# Design review: an antibody Fv against a tail assembly chaperone

The target was a tail assembly chaperone from Burkholderiaceae.

Target sequence: MNSTVTIGGRTLPVPPASLKSIKRWLKAQQEYLDGSAEYLGELSEFIGATLTRERGGTPDLDRDWLDDVLDVTTIPVVLRAINTAGRIESGEGDQAQSTSTGTSSTPT

Starting Fv, numbered sequentially along each chain: VH: EVQLLESGGGVVQPGGSLRLSCAASGFTFSDLVMNWVRQAPGRGLEWVSAINDLIDSTYYADSVKGRFTISRDNSKNTLYLQMNSLRAEDTAVYYCAKGPDKPDYLRLLAPFHYWGQGTLVTVSS VL: DIVMTQSPLSLPVTPGEPASISCRSSQSVERLFLGTFLDWYLQKPGQSPQLLIYLASERASGVPDRFSGSGSGTDFTLKISRVEAEDVGVYYCMQSYSSPKTFGQGTRLEIK

In silico complex, binder last:
């Protein structure tokens, strides 16, 4: 767990999001209009729940402070860090190939 | 190495049924959104269906709703497409496809990082 | 459904020259804070499609840097800085913003 993010003048560890938080956030994207108050509330909860995790996060992080420093410039950075934390980088982890198998000319 | 292998294509009369399978290997199958995409001969690509097992959601193109059913068996690492009430316009090569190796938990719908070789379904009298 | 419109539909190119393909969506494919859900694929002759670009501008792993994507909102462009013989095939844009996912009609790139 090596992800960090620097927002509001602080560098915070970024743990992987919990399965509970991921399910909730994906369902929110289905349920709420992009940019609505409900969407933004669910986004804030996803970020807050993740950054305050007992394992790898900051459990005593001030959520009012967090909501104050999250804005149009910091939210994308935090979301990228959360996504990266969940995708332990490797040479093969995010690779797209021209086919689904090796050097054959057939589709694979 | 990620591999996707479709099977179950063939020739069937209008009104008939087929079940396509996509055998998956080289990744953790249960954590990923899986898709079917088809291509009629000499035509463009058409997304058909997706399943997101994390949130128990299935999705269908309007052209196949009510006739096709996507499902998966995580114990066999296999994706299925049950196709009923087949029509001539369903004639196509059917591909299974998946997004990145690790789920992009921020995107409900992902692009297709990996594709199988396709299986041909022909619906003709 | 979001309609994706590509131009040109046929693109003959001399090897070594640049190529540019446009894609227009019938509505915005941007999600607030999550990015632009526009992807590009190449289908080489006799092959399955392969991902080139996702999130409008991110190259997929293993894709040469002569390929680049740009654009925002509803207007997107795929550029190839110097076309090579192995770039022949049909290029598709796709929106992954909403269900159903939809593709453009395809642009056939050929060597002239």

All structures and binding outcomes described here were predicted by a model, and none was measured.

## 1. Heavy position 114

Mutating Y to V at position 114 in heavy CDR-H3 left predicted binding about the same, and the starting design was kept. Neither side chain held a steady contact with the target. The pose shifted and heavy L54 settled against target L26, with no evident benefit.

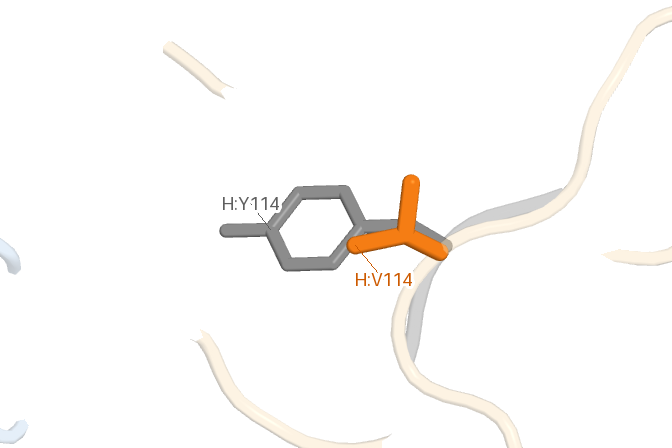
Heavy Y to V at position 114, with the old binder overlaid on the new pose, the old side chain gray and the new one orange; target residues, otherwise blue, are too distant to appear. Dashes in these pictures mark polar contacts in a single prediction; some don't hold up in repeat predictions, and the text doesn't count them.

## 2. Light position 37

With F to M at position 37 in light CDR-L1, the modelled interaction got stronger, making this the best design so far. Neither residue engaged the target steadily, but the Fv repositioned and heavy L108 gained packing against target Q29. Replacing a rigid ring with flexible methionine may have helped indirectly, by changing how the loops sat.

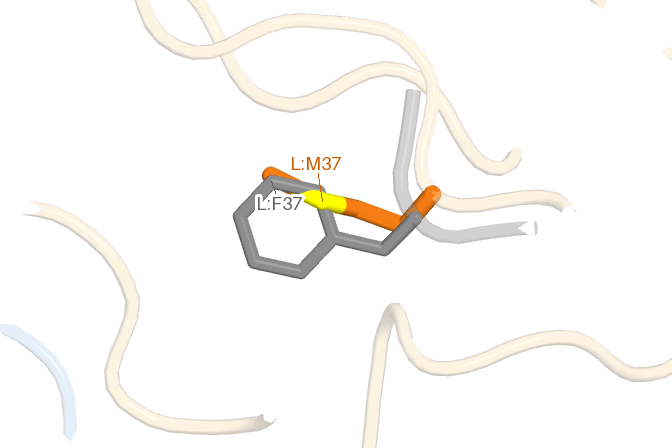
Light F to M at position 37, with no target residue near enough to draw.

## 3. Light positions 96 and 97

Two light CDR-L3 mutations, S to R at position 96 and Y to R at position 97, were predicted to boost binding, and both were carried forward. Light Y97 had only grazed D34, in a target loop, whereas the positively charged R97 formed a salt bridge with it. Light position 96 made no steady contact in either form.

In the adjusted pose, light R31 also paired with target D34, and light L32 packed against target D34 and Y39. Better engagement of this acidic site plausibly explained the gain, although the variant did not separate the two mutations.

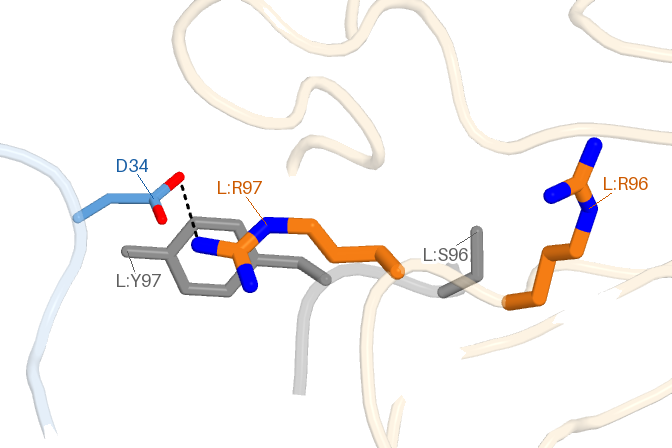
Light S to R at position 96 and Y to R at position 97, shown with target D34.

## 4. Heavy positions 101 and 104

Combining D to E at position 101 with D to A at position 104 in heavy CDR-H3 was predicted to weaken binding, so neither was kept. Heavy D101 had brushed target S100, while the longer E101 found no steady partner. Heavy A104 remained at the fringe of target N83 and R87, as the aspartate had been. Removing a negative charge near that arginine may have mattered, but such faint contacts offered little explanation.

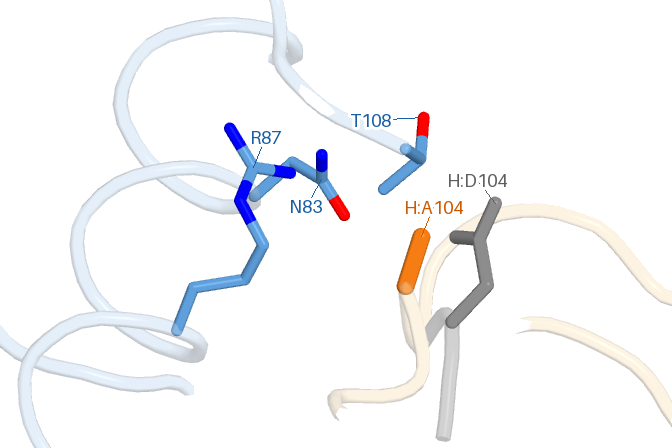
Heavy D to A at position 104, with target N83, R87 and T108.

## 5. Light positions 34 and 54

The modelled interaction got weaker with L to F at position 34 in light CDR-L1 and Y to W at position 54 in the light framework. Both were dropped. Light L34 had rested against target W25 and Q29, whereas F34 lay against W25 and L79. Light position 54 had no steady contact before or after.

Light F33 gained target L40, but light L32 lost its packing against target D34 and Y39 and its backbone hydrogen bond to Y39. The bulkier F34 may have displaced its loop, though the framework mutation could also have contributed.

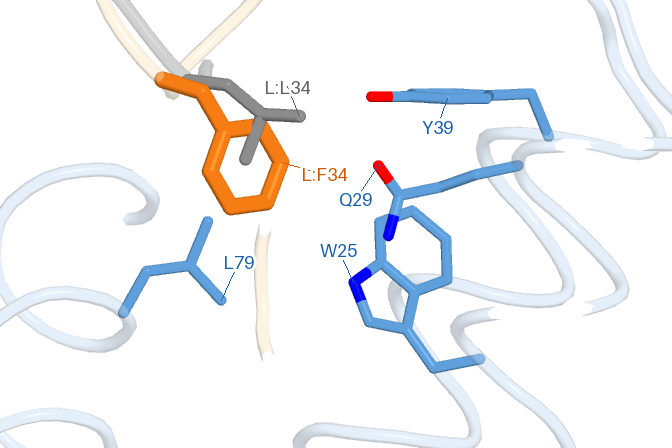
Light L to F at position 34, with target W25, Q29, Y39 and L79.

## 6. Heavy position 104 and light position 33

This variant paired heavy D to S at position 104 with light F to W at position 33. It was predicted to diminish binding sharply and was discarded. Light F33, in CDR-L1, had occupied a hydrophobic patch formed by target L43, V72, I75 and P76. Tryptophan kept those contacts and added target L40, while heavy S104 lost the marginal contact with target R87.

Reaching more of the patch therefore did not guarantee a gain. An oversized ring or the missing charge could have been responsible, but the contacts did not explain so large a loss.

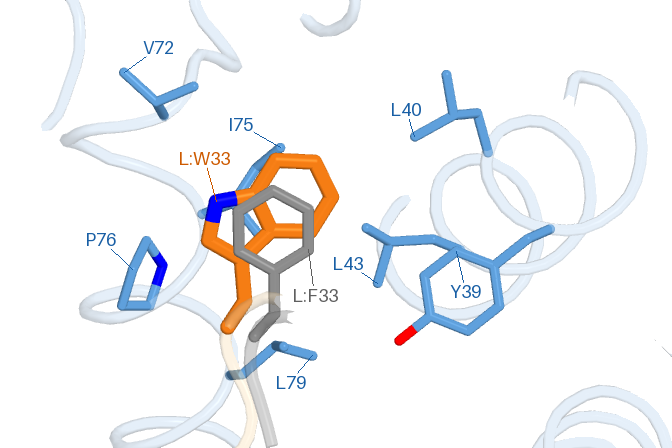
Light F to W at position 33, with target residues including L40, L43, V72, I75 and P76.

## 7. Heavy position 108 and light position 34

Heavy L to F at position 108, together with light L to D at position 34, was predicted to weaken binding and was not adopted. Heavy L108, in CDR-H3, had lain along a target helix at L26, Q29 and Q30. Phenylalanine kept the backbone hydrogen bond to Q29 but packed only against Q30. Light D34 lost target W25 and merely skimmed Q29 and Y39.

Elsewhere, new contacts such as heavy L106 with target I82 accompanied losses such as light L32 packing against target Y39. Either mutation could have hurt, and a carboxylate is generally a poor substitute for leucine against a tryptophan ring.

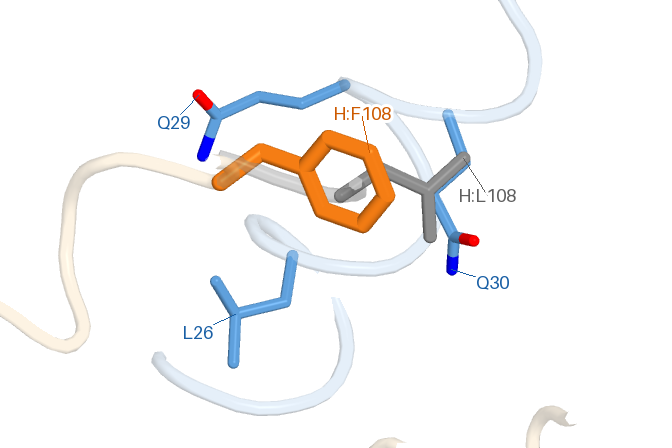
Heavy L to F at position 108, with target L26, Q29 and Q30.

## 8. Light position 58

Shortening E to D at position 58 in light CDR-L2 made little difference to predicted binding, and the best design so far stood. The pose moved, but the charge was conserved and neither residue had a steady target partner.

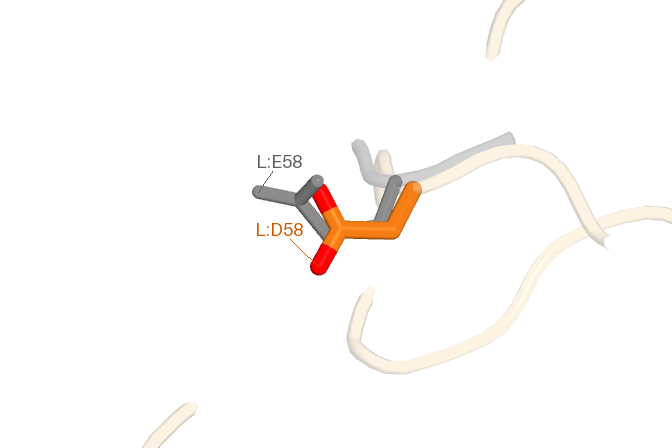
Light E to D at position 58, with no target residue within drawing range.

## 9. Light positions 33 and 34

After light F to L at position 33 and light L to Y at position 34, the modelled interaction got much weaker, and the pair was rejected. Light L33 retained target I75 and P76 but no longer reached L43 or V72. Light Y34 made only glancing contact with target W25, Q29 and Y39.

Heavy L108 also lost its packing and backbone hydrogen bond with target Q29, and light L32 its backbone hydrogen bond to target Y39. Poorer packing in light CDR-L1 appeared to unsettle both chains.

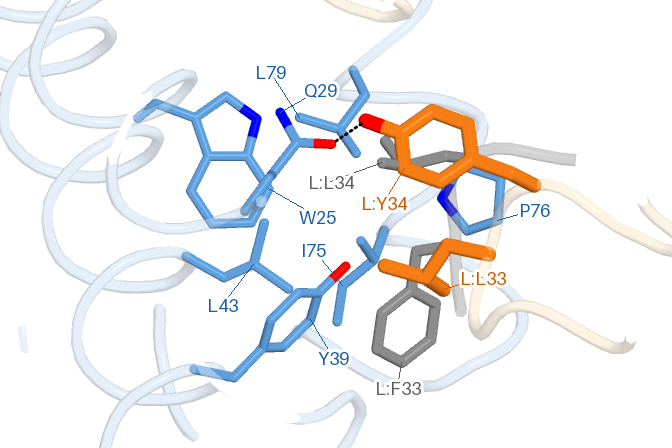
Light F to L at position 33 and L to Y at position 34, with target residues including W25, Q29, L43, I75 and P76.

## 10. Heavy position 114 and light position 34

Heavy Y to W at position 114 plus light L to D at position 34 was predicted to diminish binding, so both were set aside. Heavy W114 lacked the tyrosine's faint contact with target G102. Light D34 again gave up the packing against target W25 and Q29, and heavy L108 lost its backbone hydrogen bond to target Q29. The aspartate, shared with variant 7, was the likelier cause, though it was not tested alone.

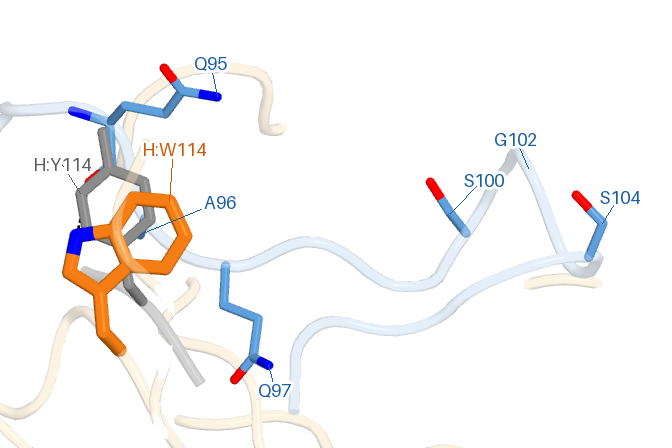
Heavy Y to W at position 114, with target residues including S100, G102 and S104.

## 11. Heavy position 105 and light position 97

Predicted binding held roughly level with heavy Y to F at position 105 and light R to Y at position 97, and neither was retained. Heavy F105, in CDR-H3, packed against target I22 as tyrosine had, suggesting that the hydroxyl was dispensable.

Restoring light Y97 removed that position's salt bridge to target D34, along with light L32 packing against the same residue. Unless heavy F105 compensated, this bridge was less important than variant 3 had suggested.

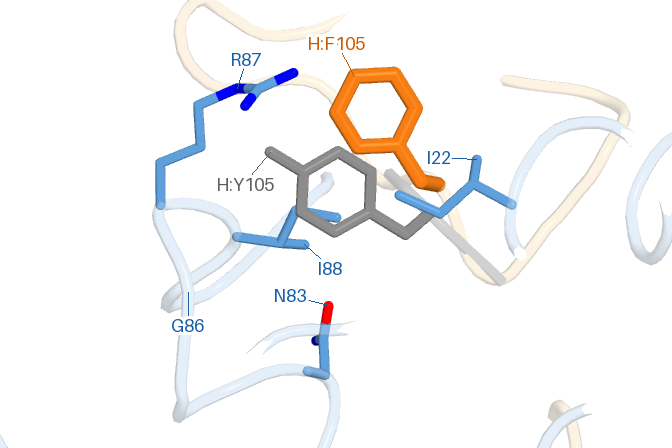
Heavy Y to F at position 105, with target residues including I22, N83 and R87.

## 12. Light positions 33 and 61

Light F to Y at position 33 and light S to N at position 61 left the modelled interaction essentially unchanged, and the best design so far stayed in place. Light Y33 covered the same hydrophobic patch as phenylalanine, apparently accommodating its hydroxyl. In CDR-L2, light N61 lost only a tenuous contact with target S100.

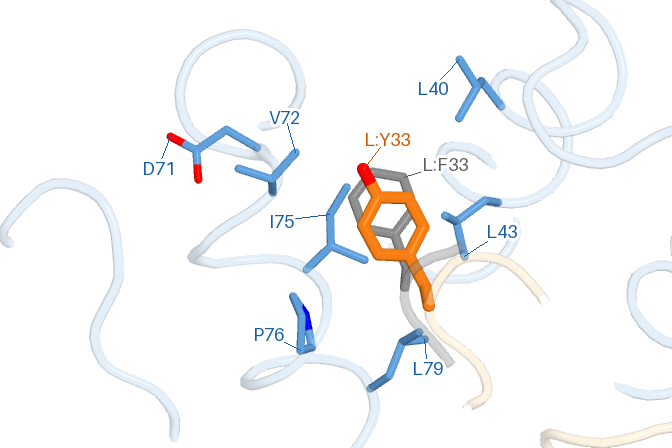
Light F to Y at position 33, with target residues including L43, V72, I75 and P76.

## 13. Heavy position 33 and light position 101

Together, V to E at position 33 in heavy CDR-H1 and K to L at position 101 in light CDR-L3 were predicted to strengthen binding. This became the best design so far. Neither position touched the target steadily before or after, so direct contacts did not explain the gain. The shifted pose suggested an indirect effect of one or both mutations.

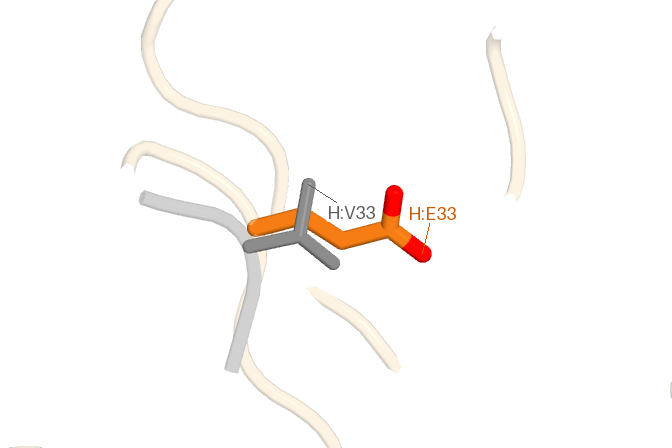
Heavy V to E at position 33, with no target residue close enough to show.

## 14. Heavy position 104 and light position 61

With heavy D to R at position 104 and light S to Y at position 61, the modelled interaction got weaker, and neither was kept. Heavy R104 left target N83 and R87 for a slight contact with L26, while light Y61 just reached target T106. Heavy Y105 gained target G86, but heavy Y114 lost target S104. Repulsion from target R87 was a possible cause, consistent with the other variants that removed heavy D104.

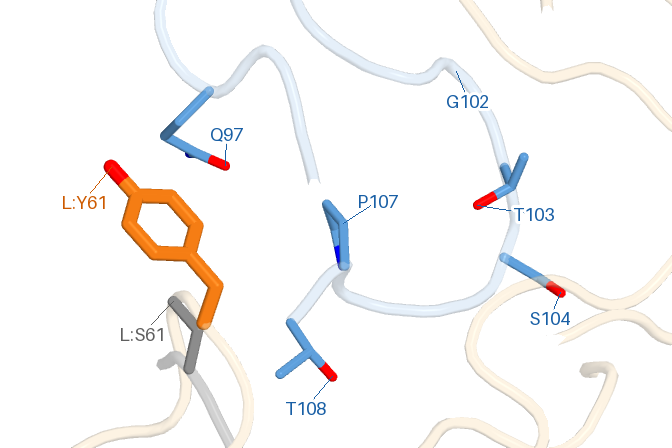
Light S to Y at position 61, with target residues including G102, T103, S104 and P107.

## The resulting design and what the target favored

Variant 13 was the best overall, with a confidently modelled interface and far stronger predicted binding than the start. It carried heavy E33 and light M37, R96, R97 and L101.

Final sequence: VH: EVQLLESGGGVVQPGGSLRLSCAASGFTFSDLEMNWVRQAPGRGLEWVSAINDLIDSTYYADSVKGRFTISRDNSKNTLYLQMNSLRAEDTAVYYCAKGPDKPDYLRLLAPFHYWGQGTLVTVSS VL: DIVMTQSPLSLPVTPGEPASISCRSSQSVERLFLGTMLDWYLQKPGQSPQLLIYLASERASGVPDRFSGSGSGTDFTLKISRVEAEDVGVYYCMQRRSSPLTFGQGTRLEIK

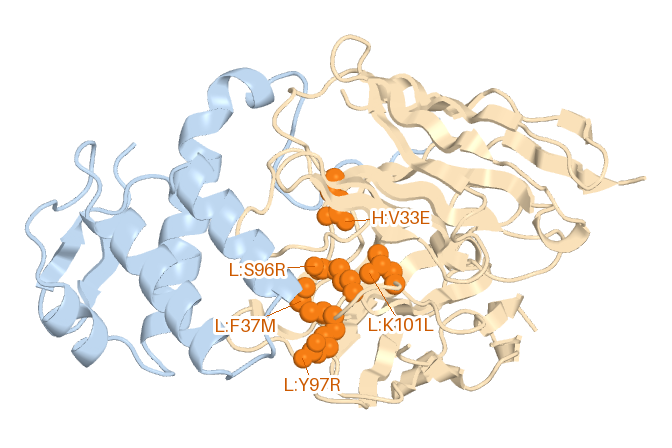
The whole final complex, with the target pale blue, the binder pale orange and side chains that differ from the start as orange spheres.

The predictions favored a phenylalanine-sized aromatic at light position 33, against target L43, V72, I75 and P76. They also favored leucines at light 34 and heavy 108, along the target helix spanning W25 to Q30. Heavy L54, I55, Y105 and L106 supplied further hydrophobic packing, while heavy S57 and Y59 hydrogen-bonded to target Q30. Light L32 held target D34 and Y39 through packing and backbone hydrogen bonds. Light R31 and R97 offered target D34 positive charge, although R97 appeared replaceable.

The predictions argued against W or L at light 33; F, Y or D at light 34; F at heavy 108; and replacing heavy D104. Each of these warnings came from paired mutations. Overall, the predictions favored preserving the hydrophobic contacts and varying the loop positions around them, since four of the five retained mutations made no steady contact with the target.